# Mutating an antibody against a jacalin-type lectin domain

The target is a jacalin-type lectin domain-containing protein from unclassified Acidobacteriota: MQAQHHVPAATILSNWSDDPWTNGVQVDRMEDMEKLVVRTWNSIYEITIIEGRSGEILVRGGQFFPELTPARLTGATIGGCFCKMRGIYTGFRMEINANGQRTVTTPVRSIGILA

The starting antibody Fv, numbered sequentially along each chain: VH: QVQLQESGPGLVKPSETLSLTCTVSGGSISNEDVSWGWIRQPPGKGLEWIGSIYSDGYTYYNPSLKSRVTISVDTSKNQFSLKMNSMTAADTAVYYCARLEFIISSTVEYFATPAIDYWGQGTLVTVSS VL: QSALTQPPSVSGAPGQRVAISCTGSSANIGIVLIVHWYQQLPRTAPKLLIYGSSNRPSGVPDRFSGSQSGTSASLVITGLQPEDEADYFCQSVDFVAEAQVFGTGTKVTVL

Backbone model:
């Protein structure tokens, strides 16, 4: 089977229960004011963690956030079928809520944590 | 008590577009904690999820159907709708509208998957010339 | 064909125990891929019976129970009653299909 996925393969997903997820981050485990640069298929997002447990962030990037915007990260999602709460993972989309409006990005390609 | 009611034609000609509406009563469609979906069931067969929409207009579609499906919401009428292009006999089914809520696992991990907590009564759509 | 396989039918006399399997794969059933169950009485819409693998919504009798292990889930009906005669469907997410998926369905017949 030729398997070209933007979403982790089934074998990778079964390993989620046994091992730490290695291709992403949980913002609920990050320190306040830590910063991320997230590249999706079509955009780059800058994210600052405000309160990780609640998913409160500042986000700028892509067409949806031309200016630094207070928002809430819901998590990593597959087309509304699954959500890893507060996560950002390669192969998954980011779901971000700001001003009562849901934004779902194209799949995440890379994640950088800024020092 | 939330109730969902499908409305639309029961007969559609091959190659034409199905248009269905779901009216929500006993609650607001603008509930930010849920999504609104369409599921179908061919006679005597199993269930297939077509797609879902949030009240802010964001949609999710079954990839197998995405090219010919559009779901929309009208919050002022407390309604959401389904359009499905290029109907064939294989699309003959009972069509249900539904409310979906993410079920969060709180014991091990913060994973959420959708469950359908309210279903409409269903409407049979037959595709025939 | 569906990614979640159920037996086409099971039967039992009133008071007996029946079990309905839902067999999947690591793409659709597992510790993070939680199964929900629906009951569809004749000529009616489905209704939520079990959510989150094993939880009963209000109004569902405690003779219905669910469990999940490995890549399979199970619905058990103890003390089978005539009103339990219905179709039963499991549901999960399939990460390969990127869709919600339902089981093939099981008709429970009360003898």

All structures and outcomes here are a model's predictions about the interface, not laboratory measurements.

1. What does heavy-chain Y54T+Y58E do to the starting design? Both tyrosines rest against target R102, and Y58 also meets target V104. Prediction: The pair strongly destabilizes the complex. T54 still reaches the arginine, but E58 only grazes the valine, and heavy-chain D56 loses its salt bridge to target R102. The rings may help hold that arginine in place.

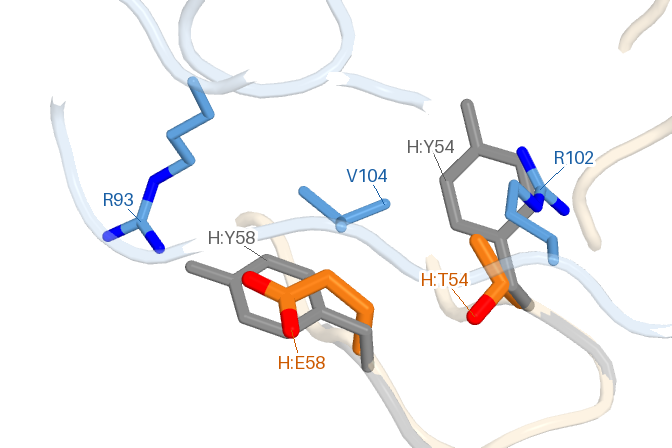
Heavy-chain Y54T+Y58E near target R93, R102 and V104, with the old binder overlaid on the new pose (old side chains gray, new ones orange, target blue). Only one of the repeated predictions is pictured each time, with dashes for its possible hydrogen bonds; the text goes by what most predictions agree on, which may be fewer bonds.

2. How does heavy-chain Y54H+A112S with light-chain A99K fare? Y54 lies against target R102, A112 makes a backbone hydrogen bond with target C83, and A99 brushes target C81. Prediction: The complex is much less stable. The model cannot place this variant reliably, so no contacts explain the loss.

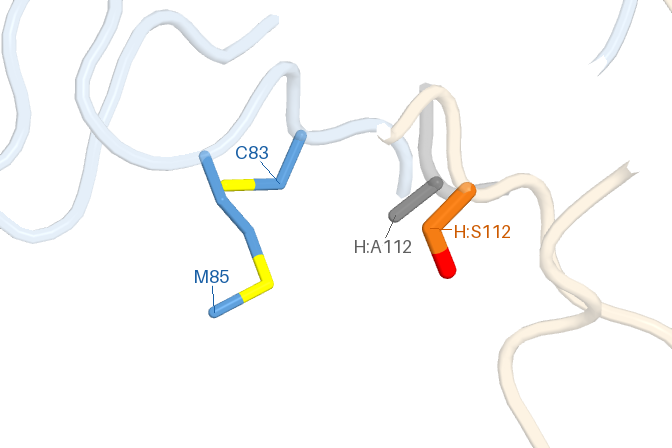
Heavy-chain A112S beside target C83 and M85.

3. What about heavy-chain Y54D+D56Y with light-chain E98L? Y54 and D56 both contact target R102, with D56 forming a salt bridge and a hydrogen bond to its backbone. E98 touches target I78. Prediction: Stability falls sharply, and the binding position is uncertain. The ring and acid may not be interchangeable, though E98L could also be responsible.

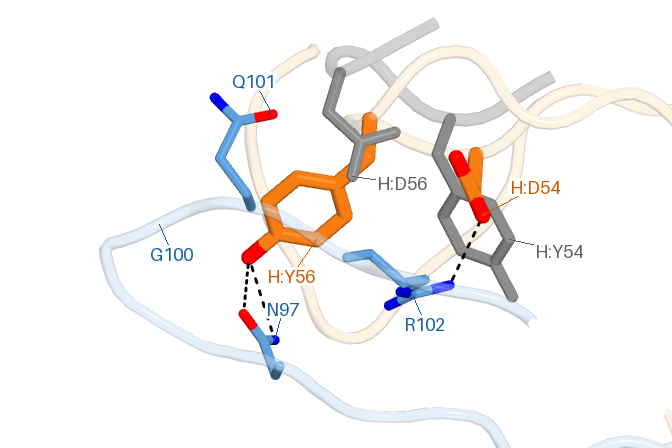
Heavy-chain Y54D+D56Y near target N97, G100, Q101 and R102.

4. What happens with heavy-chain P114L and light-chain V93W+A99D? P114 and V93 sit against target C81, which A99 just skims. Prediction: This variant destabilizes the complex. L114 gains a backbone hydrogen bond to target C81, W93 spreads across target I78, C81 and F82, and D99 has no lasting contact. The added contacts do not explain the loss, but two larger side chains may crowd the cysteine.

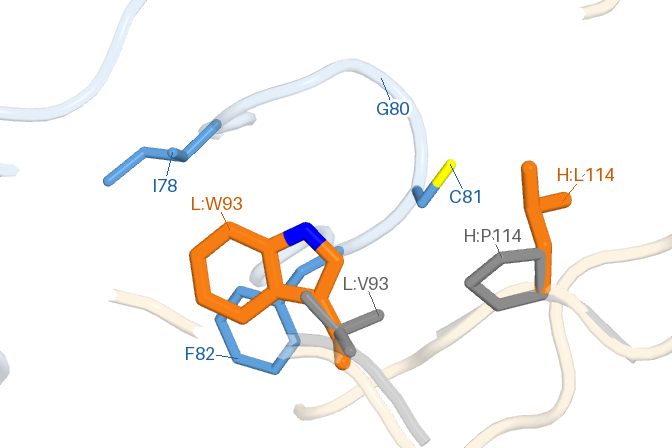
Heavy-chain P114L and light-chain V93W by target I78, G80, C81 and F82, with the old binder overlaid on the new pose.

5. How does the complex respond to heavy-chain D56L+F102D with light-chain S26V? D56 pairs with target R102, F102 lightly touches target G80, C81 and F82, and S26 makes no consistent contact. Prediction: It is heavily destabilized, with no dependable pose. Putting a charge beside that largely nonpolar patch is one possible cause.

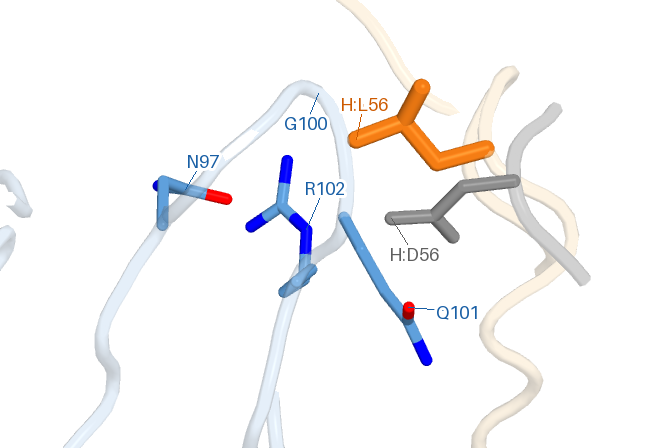
Heavy-chain D56L near target N97, G100, Q101 and R102.

6. What comes of heavy-chain Y110G+P114A, both in CDR-H3? Y110 leans on target M85 and hydrogen-bonds to it backbone to backbone, while P114 contacts target C81. Prediction: The pair strongly stabilizes the complex, and this variant becomes the current lead. G110 keeps the backbone bond, and A114 adds one to target C81. Heavy-chain A112 now meets target M85, and light-chain I31 reaches target W16 and W21. Alanine has the backbone NH that proline lacks, which probably helps the loop pair with the target strand. Leucine made that bond too in variant 4, so small size or the accompanying mutations may also matter.

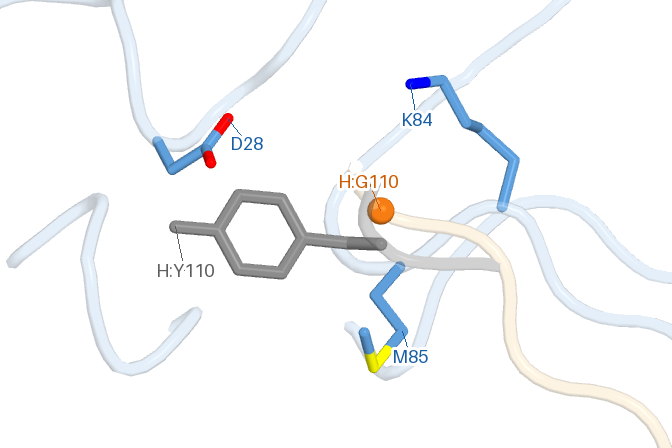
Heavy-chain Y110G beside target D28, K84 and M85.

7. How does the current lead take heavy-chain Y54F+F102H with light-chain S26A? Y54 contacts target R102, F102 now rests on target C81, and S26 grazes target W16. Prediction: The mutations destabilize the complex. F54 stays against the arginine and A26 brushes target L13, but H102 leaves the cysteine and only skims target G80. A more polar ring may suit this patch poorly, although the missing tyrosine hydroxyl could also count.

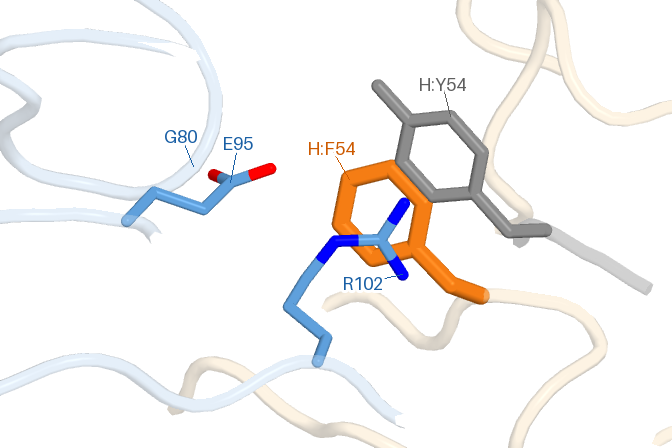
Heavy-chain Y54F near target G80, E95 and R102.

8. What follows from heavy-chain F111R with light-chain A27S+V93H? F111 lies against target W21, F82 and K84, A27 brushes target W16, and V93 meets target I78, C81 and F82. Prediction: The complex loses a great deal of stability. R111 gives up target W21 and brings its positive charge close to target K84, suggesting repulsion. H93 loses target I78, and S27 has no persistent contact.

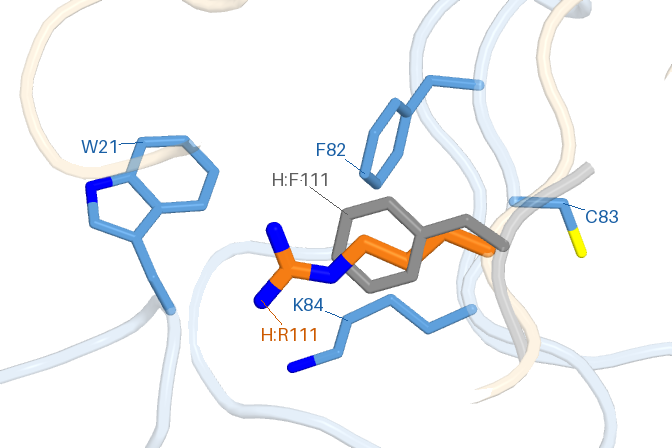
Heavy-chain F111R among target W21, F82, C83 and K84.

9. What is the effect of heavy-chain Y58D with light-chain V93W? Y58 covers target R102 and V104, and V93 sits against target I78, C81 and F82. Prediction: Together they destabilize the complex. D58 forms salt bridges with target R93 and R102 but leaves target V104, while W93 adds target G79. Elsewhere, heavy-chain I104 loses target M85 and light-chain I31 loses target W21. The new charge pairs may not repay the lost nonpolar contact, or the tryptophan may be too bulky.

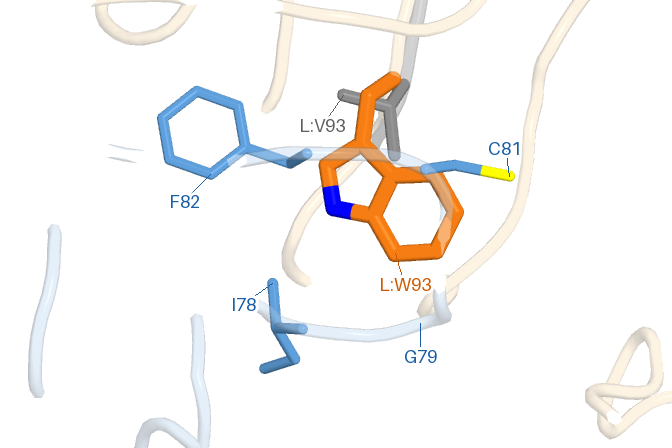
Light-chain V93W by target I78, G79, C81 and F82, with the old binder overlaid on the new pose.

10. Where does heavy-chain N31D+G110D+F111V take the design? N31 has no regular target contact, G110 bonds to the backbone of target M85, and F111 touches target W21, F82 and K84. Prediction: This combination stabilizes the complex and is carried forward as the current lead. D110 keeps the backbone bond, contacts target K84 and forms salt bridges with target R29 and R86. V111 retains target F82 and K84, while D31 stays out of contact. An acid plausibly suits this basic patch despite nearby target D28, but no mutation here is tested alone.

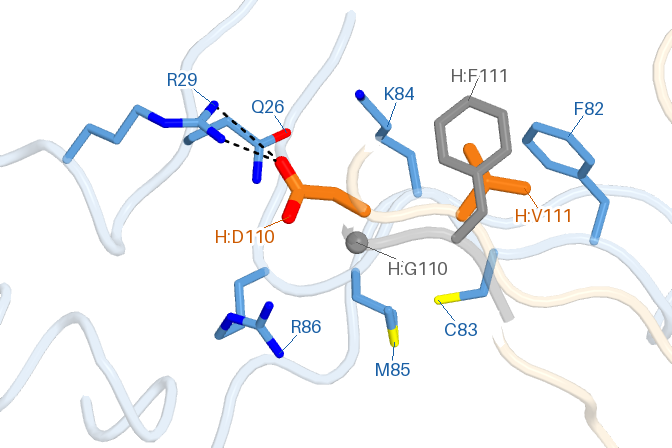
Heavy-chain G110D+F111V with target R29, F82, K84, M85 and R86.

11. What do heavy-chain Y54N+Y60L and light-chain G30R bring? Y54 contacts target R102, Y60 lies over target G79 and G80 and hydrogen-bonds to target E95, and G30 has no stable contact. Prediction: A large destabilization results. N54 hardly reaches the arginine, and heavy-chain Y58 loses it too. L60 still covers the glycines but has no hydroxyl for the hydrogen bond, and R30 only grazes target L13. The loss of the tyrosines' contacts is the likelier cause.

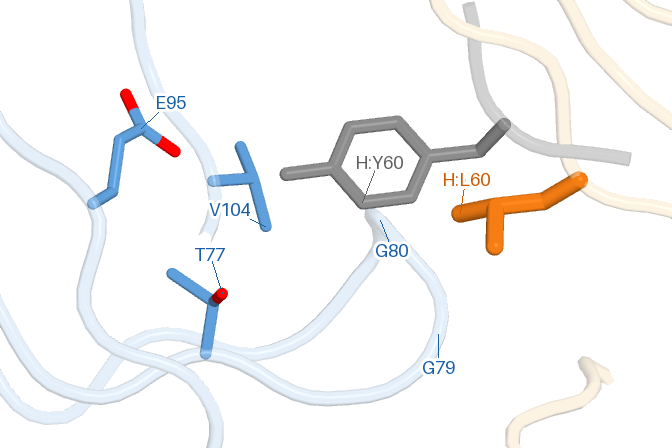
Heavy-chain Y60L near target T77, G79, G80, E95 and V104.

12. How does light-chain V93S+D94I compare? V93 rests on target C81 and F82, and D94 brushes target I78. Prediction: The complex is less stable than with the current lead. S93 keeps only a faint touch on its partners, I94 gets no better hold than the aspartate, and heavy-chain Y60 loses its bond to target E95. Serine is probably too small and polar for this spot.

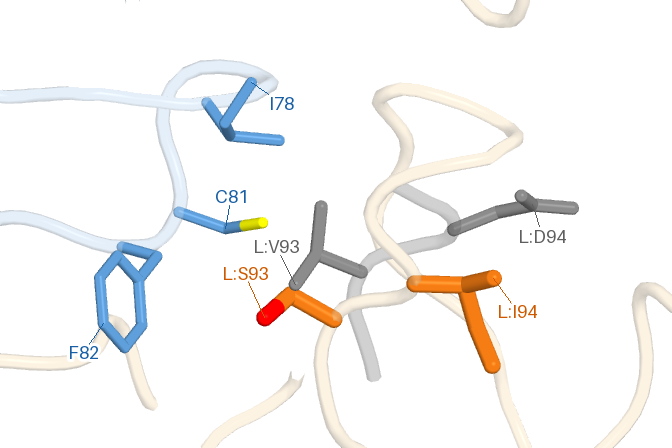
Light-chain V93S+D94I beside target I78, C81 and F82.

13. What does heavy-chain D56G+Y58V+D110N change? D56 pairs with target R102, Y58 covers target R102 and V104, and D110 pairs with target R29 and R86. Prediction: Stability is essentially unchanged, and the current lead stays. G56 loses contact, but V58 keeps both partners and heavy-chain E32 gains a backbone hydrogen bond to target R102. N110 gives up the salt bridges while holding target K84 and M85, without a like charge near target D28. These gains may offset the losses, so neither acid looks indispensable.

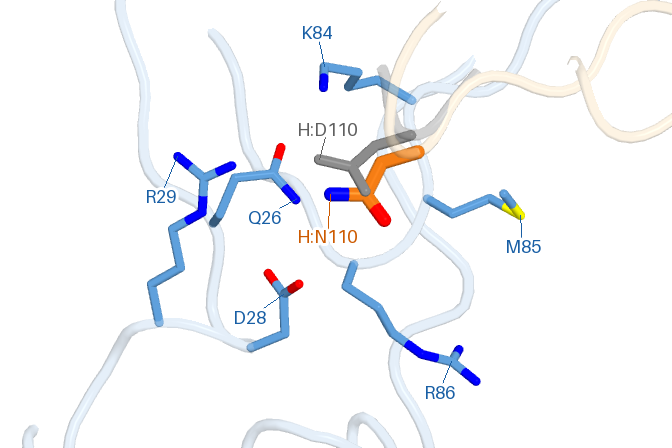
Heavy-chain D110N among target Q26, D28, R29, K84, M85 and R86.

14. And heavy-chain I104V+T113P+A114G? I104 touches target M85, T113 touches target F82, and A114 both rests on target C81 and bonds to its backbone. Prediction: The complex is greatly destabilized, and the antibody shifts position. The new valine loses the methionine, P113 only skims target C81 and F82, and G114 keeps just the backbone bond. Heavy-chain D110 also loses target R86. Trimmed side chains and a rigid proline beside a flexible glycine probably upset the loop's fit.

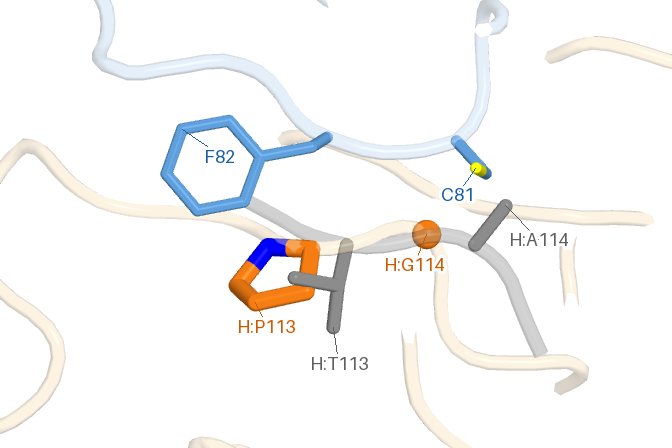
Heavy-chain T113P+A114G beside target C81 and F82.

The best design overall is variant 10, which differs from the start by heavy-chain N31D+Y110D+F111V+P114A. It is predicted to form a far more stable complex, with a confidently modelled interface.

Its sequence is: VH: QVQLQESGPGLVKPSETLSLTCTVSGGSISDEDVSWGWIRQPPGKGLEWIGSIYSDGYTYYNPSLKSRVTISVDTSKNQFSLKMNSMTAADTAVYYCARLEFIISSTVEDVATAAIDYWGQGTLVTVSS VL: QSALTQPPSVSGAPGQRVAISCTGSSANIGIVLIVHWYQQLPRTAPKLLIYGSSNRPSGVPDRFSGSQSGTSASLVITGLQPEDEADYFCQSVDFVAEAQVFGTGTKVTVL

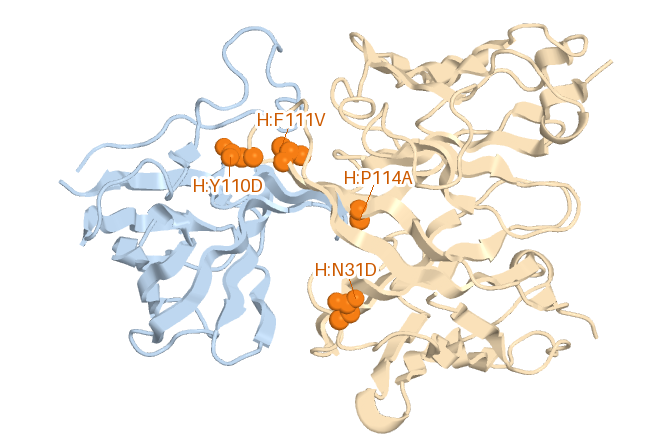
The whole final complex, with the target pale blue, the binder pale orange and side chains that differ from the start as orange spheres.

What does this target want from a binder? The predictions favor a CDR-H3 that pairs with the target strand, with heavy-chain 110, 112 and 114 bonding to the backbones of target M85, C83 and C81. Alanine at heavy-chain 114 does best, valine suffices at 111, and aspartate suits 110, though asparagine appears tolerable.

Around target C81, F82 and M85, they favor nonpolar side chains: heavy-chain F102 and I104, and light-chain V93 and F95. Near target R102, V104 and E95, they favor tyrosines at heavy-chain 54 and 60, and tyrosine or valine at 58.

Variants lose predicted stability when they replace heavy-chain Y54 or put an acid at heavy-chain 58, arginine at 111 or proline at 113. The same goes for a bulky or polar residue at light-chain 93. Because the mutations always come in groups, each of these preferences is an inference.